The target was the RNA 2',3'-cyclic phosphodiesterase from Jeotgalibacillus: MENHYFIACTLSEEAKDQLHNIRRKYLTHDCFMKYPHQNDLHVTLSFLGAVTAQQLKIICDELSEKLMNLQQFPLTFKHISTFGSEESPRVWWTGPAESKELTALYETVQSAVSKIHKNENRPFRPHVTLAKKWKGEKGEVFKGSIEPVSDWIKYVTIYEINPGQIPLYTNFASYKLKESGENHGTVN

The starting design was a minibinder of 66 residues: MSKYEVNLRNLAELMERKRLGIDPDEAQELIDQLIEFFVEKSGMSVEQTEAEAAKMAKIMAKEANQ

Structure prediction before any mutation:
Amino acid sequence: MENHYFIACTLSEEAKDQLHNIRRKYLTHDCFMKYPHQNDLHVTLSFLGAVTAQQLKIICDELSEKLMNLQQFPLTFKHISTFGSEESPRVWWTGPAESKELTALYETVQSAVSKIHKNENRPFRPHVTLAKKWKGEKGEVFKGSIEPVSDWIKYVTIYEINPGQIPLYTNFASYKLKESGENHGTVN
Amino acid sequence: MSKYEVNLRNLAELMERKRLGIDPDEAQELIDQLIEFFVEKSGMSVEQTEAEAAKMAKIMAKEANQ
Repeated sequence: MENHYFIACTLSEEAKDQLHNIRRKYLTHDCFMKYPHQNDLHVTLSFLGAVTAQQLKIICDELSEKLMNLQQFPLTFKHISTFGSEESPRVWWTGPAESKELTALYETVQSAVSKIHKNENRPFRPHVTLAKKWKGEKGEVFKGSIEPVSDWIKYVTIYEINPGQIPLYTNFASYKLKESGENHGTVN
Repeated sequence: MSKYEVNLRNLAELMERKRLGIDPDEAQELIDQLIEFFVEKSGMSVEQTEAEAAKMAKIMAKEANQ
């Protein structure tokens, strides 16, 4: 079976701890089959699926080039919602406040991925998955505002999916975004 | 080929591996990831996603007979 990959924003350990605590606070009963491990929490930019080694190399080269001048930026998660059926949702997630920088990063990653797969005109719905696969009788789960969790997005990572392991994802490659205010060298 | 089509082909292949009992628990993990891609990205139901994968499996079978 070919390995599967996705490209994501890496969250800090502090933000992952805070989101884990948010999940514990707002999940009133065990209504999902799966709760991603704290170390697996992320914001997906592009789901690649099964790609060849050659395609993966193309993506790596494109990301290295396209991300080198993008700056780090803040995100704030302050809302929980769902995807899928209202009474048996597939995904329970927290989403960021609107961010021009996150949108620009997404578009940059889509440009890189376009070298191996055609882009599709589908909306970008940034989120961190907190739980997935509804189980049991139809019911309700919390949706609404939460205590804000803020982070600085410093890395974009290609994750490999490793079925049967915990944590489920491993770092295949990481790309550090430019630190804010690092424009000093261009003034000479 | 679009990411939608690539992911649908991957889903069809994984569903067949599971049906055949080839690493079925590992296949199920990847099936779940792909179903969630379609739910999150396209607003599709699980049932709609499975129906599209079945249609893709027929296309892939025809390709194999060429």

The site lay across several target strands, carrying His4, Phe47, Phe83 and Ile161, and the loops around them. Charged target residues such as Arg90, Glu120, Arg122 and Lys132 were also within reach. The binder met this surface mainly with its first two helices. Every structure and every effect on binding here is a computed, presumably reasonable guess, and none was measured.

The first mutant changed binder Leu30 to Ser and Phe37 to His. Following these edits, the complex showed severely impaired predicted binding. Both positions sat in the second helix, where Leu30 had nestled against target Met1, His4, Ile161 and Pro163, and Phe37 against target Phe47. The mutant could not be placed on the target with any confidence. Making two hydrophobic contacts polar plausibly cost too much, though we cannot divide the blame. The starting design remained the incumbent, the one to beat.

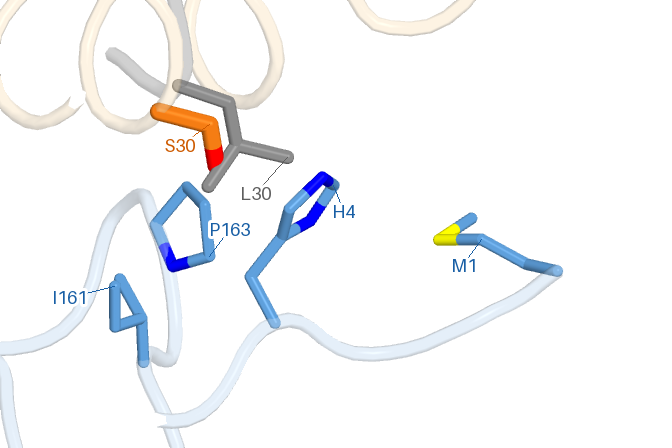
Binder Leu30 to Ser, with the old side chain in gray, the new one in orange, and target Met1, His4, Ile161 and Pro163 in blue. In every panel, a dashed line is a polar contact in that particular model; the text follows the consensus of the predictions, so the two can differ.

Changing binder Ser42 to Tyr greatly improved predicted binding. At the end of the second helix, the serine had hydrogen-bonded to target Arg122. The tyrosine instead bonded to target Glu120 and lay against both Glu120 and Arg122. Its ring presumably supplied a surface for those long side chains while its hydroxyl kept a polar link. Other contacts shifted too: binder Lys3 and Lys41 gained hydrogen bonds to the target backbone, while binder Gln33 lost its contacts with target Phe47 and Tyr169. This mutant became the incumbent.

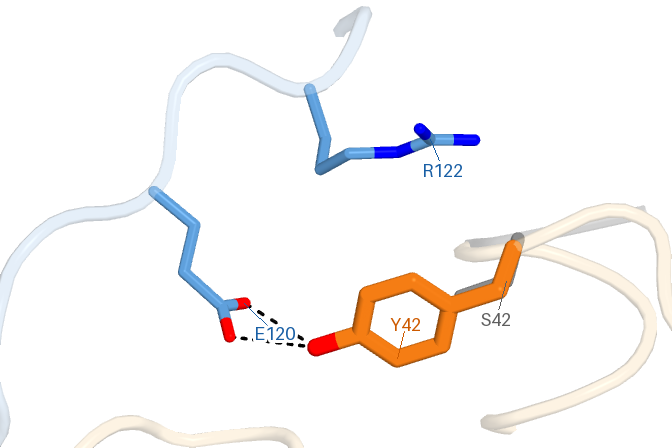
Binder Ser42 to Tyr, beside target Glu120 and Arg122.

The binder was next modified through Phe37 to Ile and Glu40 to Lys, and its predicted affinity fell steeply. Phe37 had touched target Phe47, and Glu40 had touched target Phe83 and His127. No reliable arrangement of the new complex emerged. Losing the aromatic ring may have hurt, as may putting a positive charge near target Arg125, but neither edit was tried alone. Both were discarded.

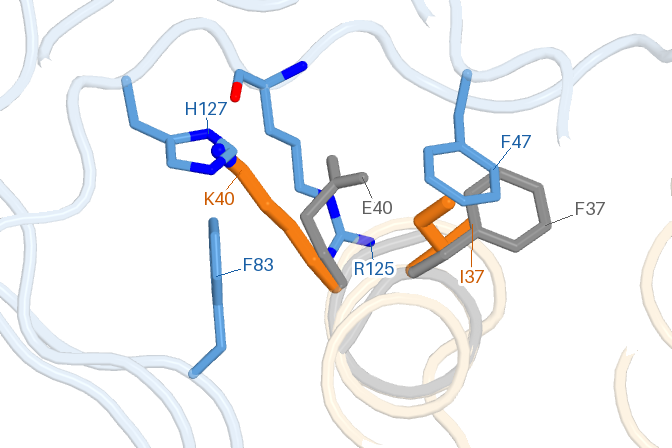
Binder Phe37 to Ile and Glu40 to Lys, laid onto the earlier design's pose, with target Phe47, Phe83, Arg125 and His127.

Evaluating binder Leu30 to Thr suggested much poorer binding. In the incumbent, the leucine reached target His4, Ile161 and Pro163, whereas threonine reached only His4. Binder Gln33 recovered its hydrogen bond to target Tyr169, which evidently did not compensate. Here we had an isolated edit, and the likely lesson was that a short, polar side chain could not fill this largely hydrophobic patch. Leucine stayed.

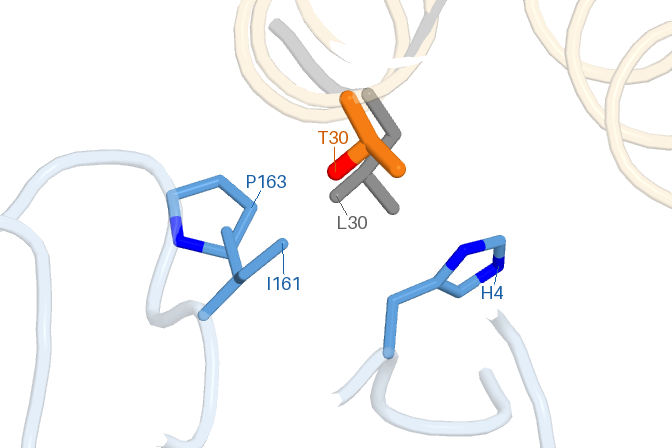
Binder Leu30 to Thr, with target His4, Ile161 and Pro163.

Then came binder Asn7 to Leu together with Glu40 to Ile: predicted binding improved. In the first helix, Leu7 kept the asparagine's contact with target Phe47, now with a nonpolar side chain. Ile40 kept target Phe83 and His127 and added Val91 and Arg125. Binder Asn10 also gained hydrogen bonds to target His4 and the backbone of target Ala50, although binder Tyr42 stopped packing against target Glu120. Each edit put a hydrocarbon beside an aromatic ring, so either could have helped. Both joined Tyr42 in the new incumbent.

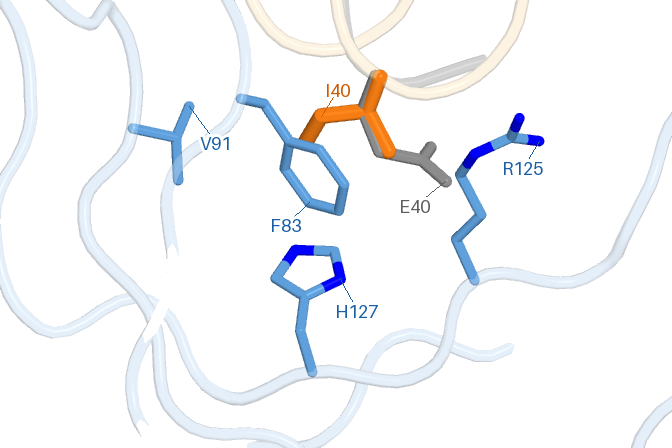
Binder Glu40 to Ile, among target Phe83, Val91, Arg125 and His127.

The mutant with binder Lys41 to Asp brought no clear gain or loss in predicted binding. Late in the second helix, the lysine had rested on target Arg122 and hydrogen-bonded to target Tyr106 and the backbone of Pro123. Aspartate retained only a bond from its own backbone to Arg122, and binder Phe37 lost contact with target Phe47. The contacts do not explain why this cost so little. The incumbent stood.

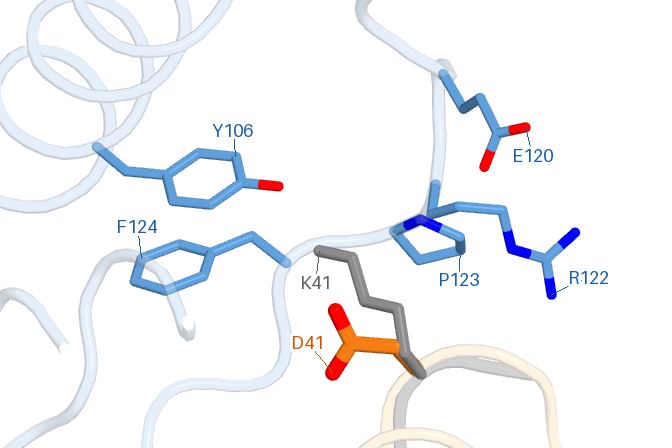
Binder Lys41 to Asp, with target Tyr106, Glu120, Arg122, Pro123 and Phe124.

Following the edit of binder Glu26 to Tyr, the modelled complex showed essentially unchanged binding. Near the start of the second helix, either side chain leaned on target Pro163. The ring found no additional partner, which may be why it offered nothing, and it was not kept.

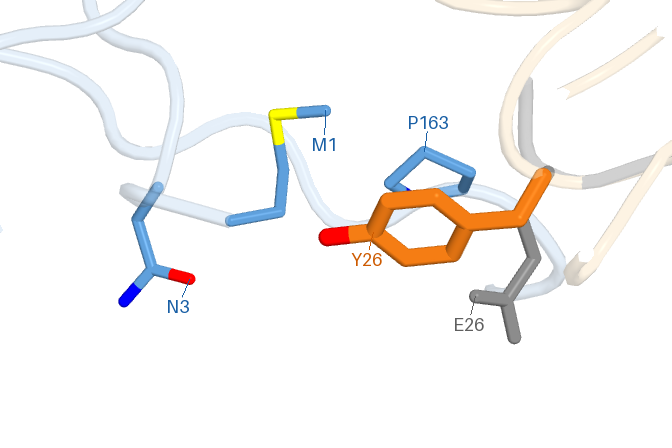
Binder Glu26 to Tyr, near target Met1, Asn3 and Pro163.

Changing binder Asp23 to Met had no appreciable effect on predicted binding. From the loop between the first two helices, the aspartate had only grazed target Met1, and the methionine made no lasting contact. This position probably lay too far out for a hydrophobic side chain to be useful. Asp23 remained.

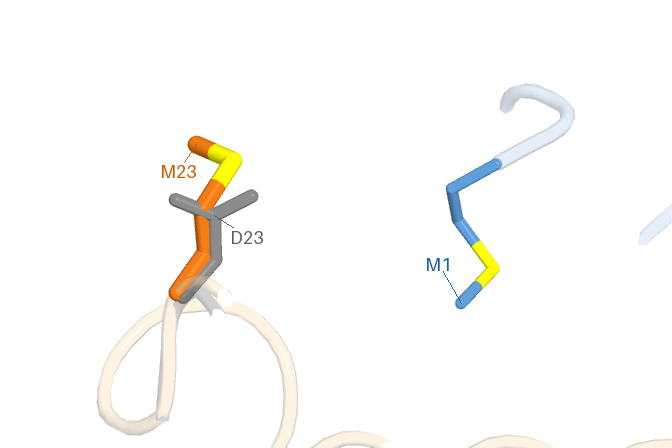
Binder Asp23 to Met, shown with target Met1.

When the binder was modified through Glu26 to Leu, its computed affinity held steady. Leucine touched target Pro163, just as glutamate and tyrosine had. With acidic, aromatic and aliphatic residues faring alike, this contact seemed indifferent to chemistry. The incumbent kept its glutamate.

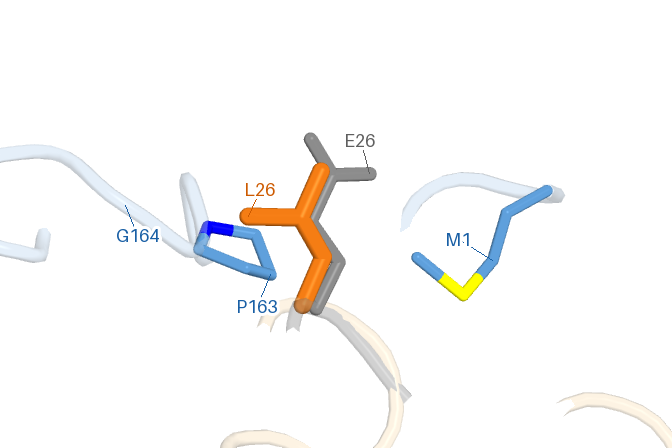
Binder Glu26 to Leu, near target Met1, Pro163 and Gly164.

Evaluating binder Arg17 to Lys with Leu30 to Phe suggested about the same binding. In the first helix, lysine preserved the positive charge and the contact with target Met1. Phenylalanine covered the same patch as leucine: target Met1, His4, Ile161 and Pro163. Set beside serine and threonine, it implied that position 30 needed hydrophobic bulk more than one exact shape. Neither edit was carried forward.

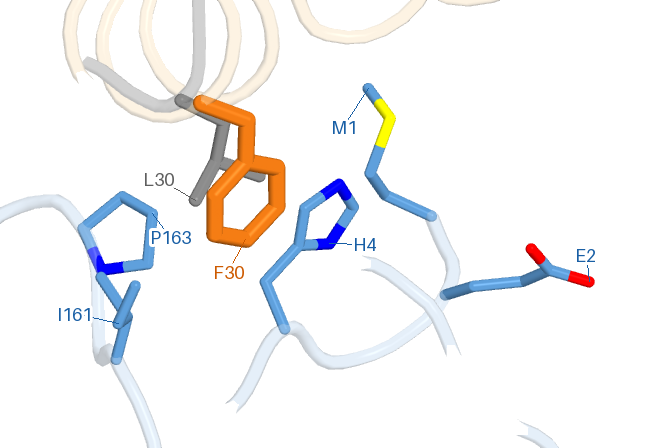
Binder Leu30 to Phe, with target Met1, Glu2, His4, Ile161 and Pro163.

Next were binder Arg17 to Glu and Gln33 to Arg: predicted binding worsened sharply. Glu17 scarcely reached target Met1, on which the arginine had rested. In the middle of the second helix, Gln33 had touched target Phe47 and Ile161 and hydrogen-bonded to target Tyr169. Arg33 kept only Phe47 and brought its positive charge close to target Lys132. Binder Asn10 also lost its bond to target His4. Repulsion was a plausible cause, but the edit at position 17 could have contributed. Both were rejected.

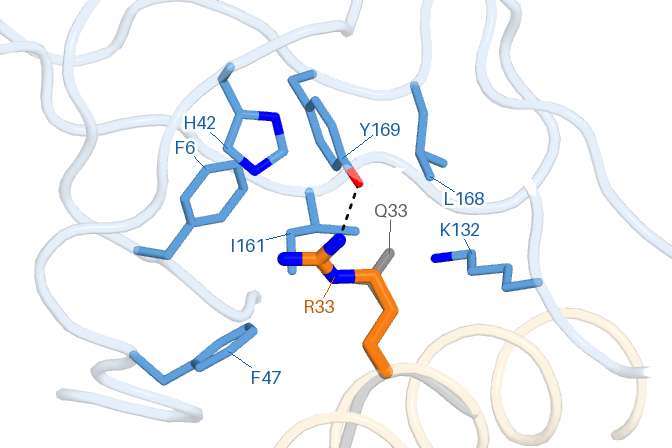
Binder Gln33 to Arg, among target residues including Phe47, Lys132, Ile161 and Tyr169.

The mutant with binder Asp32 to Asn and Val39 to Glu was one to drop, as it was predicted to bind worse. On the second helix, Asp32 had formed salt bridges with target Arg90 and Lys133, while the neutral asparagine merely brushed Lys133. Glu39 made its own salt bridge to Arg90 but gave up the valine's contact with target Phe83, and binder Ile40 slipped away from target Val91. The new charge pair apparently failed to repay the combined losses.

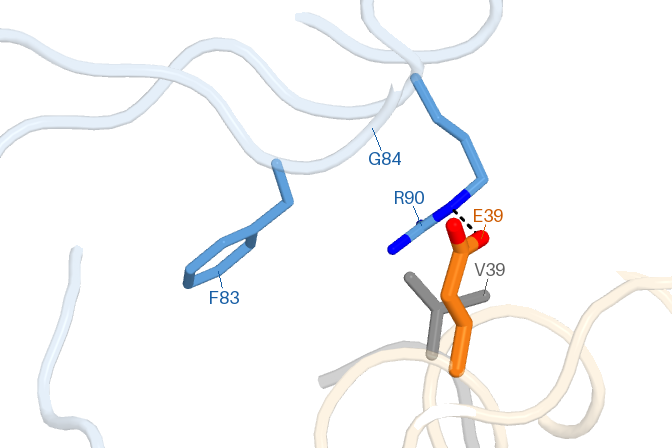
Binder Val39 to Glu, beside target Phe83, Gly84 and Arg90.

Following binder Ser2 to Glu and Glu29 to Ile, the complex showed much the same predicted binding. At the binder's amino terminus, Glu2 turned a glancing contact with target Lys118 into a salt bridge. In the second helix, Ile29 gave up a salt bridge to target Lys34 but stayed against target Pro163 and Leu168. The changes may have cancelled, or neither bridge may have mattered much. The incumbent was retained.

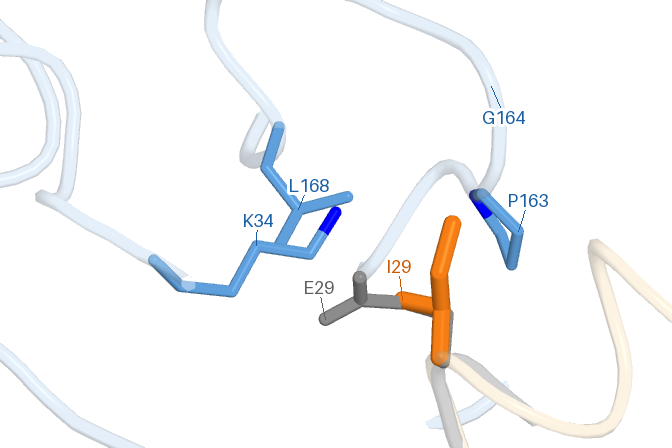
Binder Glu29 to Ile, with target Lys34, Pro163, Gly164 and Leu168.

Changing binder Gln33 to Trp had little effect on predicted binding. The large ring kept target Phe47 and Ile161 and spread onto His4, Tyr5, Phe6 and Gly49. However, the hydrogen bond to target Tyr169 went, and binder Leu7 and Leu34 both lost touch with Phe47. Tryptophan seemed to win its surface at its neighbours' expense, and it was not adopted.

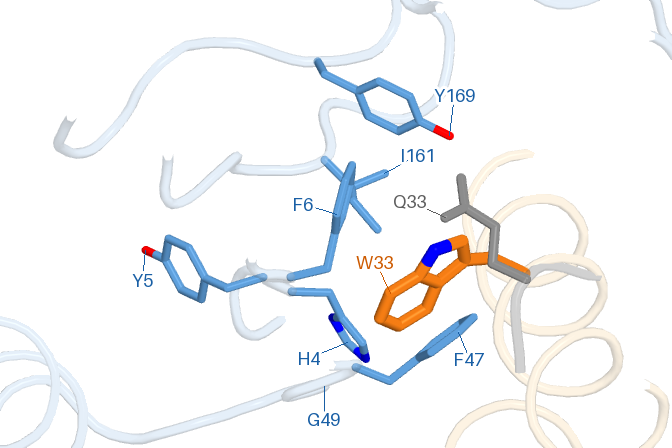
Binder Gln33 to Trp, among target His4, Tyr5, Phe6, Phe47, Gly49, Ile161 and Tyr169.

The binder was then modified through Glu36 to Asp and Lys41 to Asp, and its expected affinity stayed about level. From the second helix, Glu36 had lain against target Val91 and Lys132, forming a salt bridge with the latter. The shorter Asp36 lost that packing but paired with both Lys132 and target Arg90, so charge perhaps mattered more than length. Asp41 again kept only its backbone bond to target Arg122. Neither edit was kept.

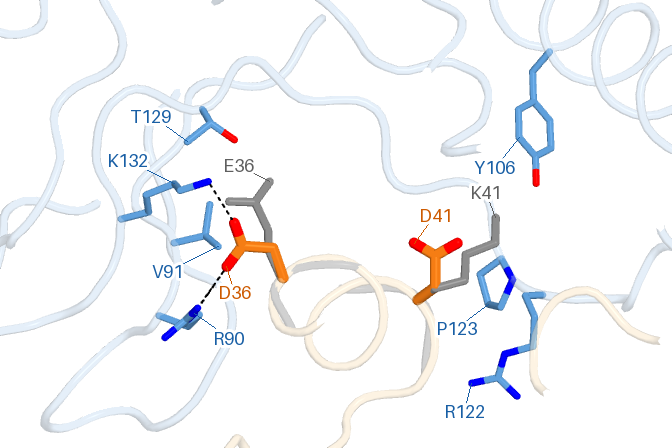
Binder Glu36 to Asp and Lys41 to Asp, with target residues including Arg90, Val91, Tyr106, Arg122 and Lys132.

Evaluating binder Asn10 to Asp with Glu29 to Thr suggested roughly unchanged binding. In the first helix, the similarly shaped aspartate preserved the hydrogen bonds to target His4 and the backbone of target Ala50. Thr29, like isoleucine earlier, kept target Pro163 and Leu168 without the bridge to target Lys34, again hinting that this bridge was dispensable. The incumbent stayed in place.

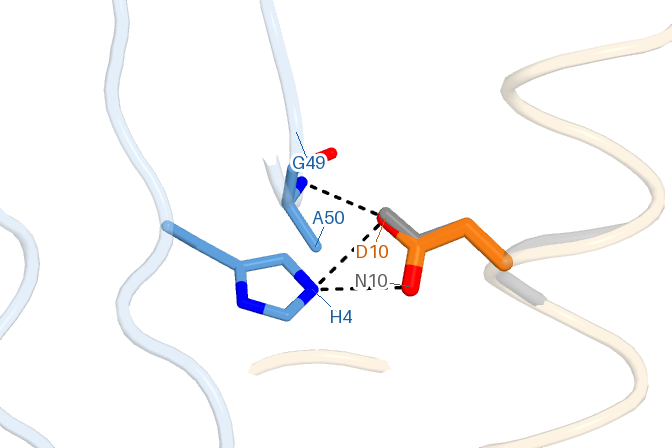
Binder Asn10 to Asp, beside target His4, Gly49 and Ala50.

The best design overall therefore carried Asn7 to Leu, Glu40 to Ile and Ser42 to Tyr. It was predicted to bind far better than the start, through a confidently modelled interface.

Its sequence was: MSKYEVLLRNLAELMERKRLGIDPDEAQELIDQLIEFFVIKYGMSVEQTEAEAAKMAKIMAKEANQ

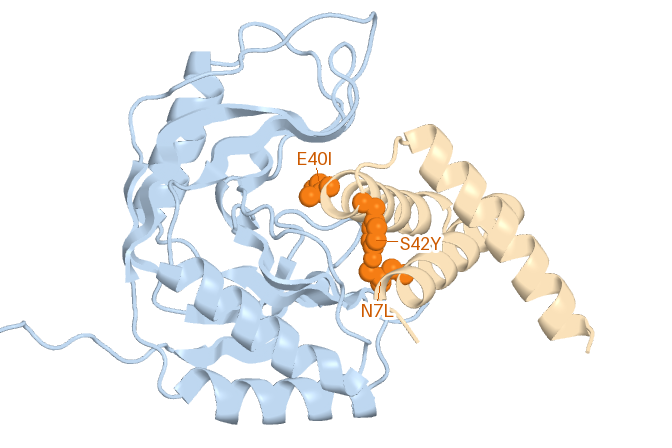
The whole final complex, with the target in pale blue, the binder in pale orange, and the side chains that differ from the start as orange spheres.

So what did this target want from a binder? The predictions favored a large hydrophobic residue at binder position 30, leucine or apparently phenylalanine, against target His4, Ile161 and Pro163, and a tyrosine at position 42 beside target Arg122. They favored leucine at 7 and isoleucine at 40, tested only as a pair, facing target Phe47 and Phe83 respectively. They also supported keeping binder Phe37 and Val39 against those same rings, and acids at 32 and 36 facing the target's Arg90, Lys132 and Lys133, though that evidence came from combined edits. Binder positions 23, 26, 29 and 41 tolerated the substitutions tried.

The clearest thing to avoid was a small polar residue at binder position 30. With less certainty about the individual causes, the predictions also disfavored positive charge at 33 or 40, near the target's own basic residues, and glutamate at 17 or 39. Broadly, they favored covering the target's hydrophobic patches and complementing its positive charges, while a larger side chain earned nothing when its neighbours lost their contacts.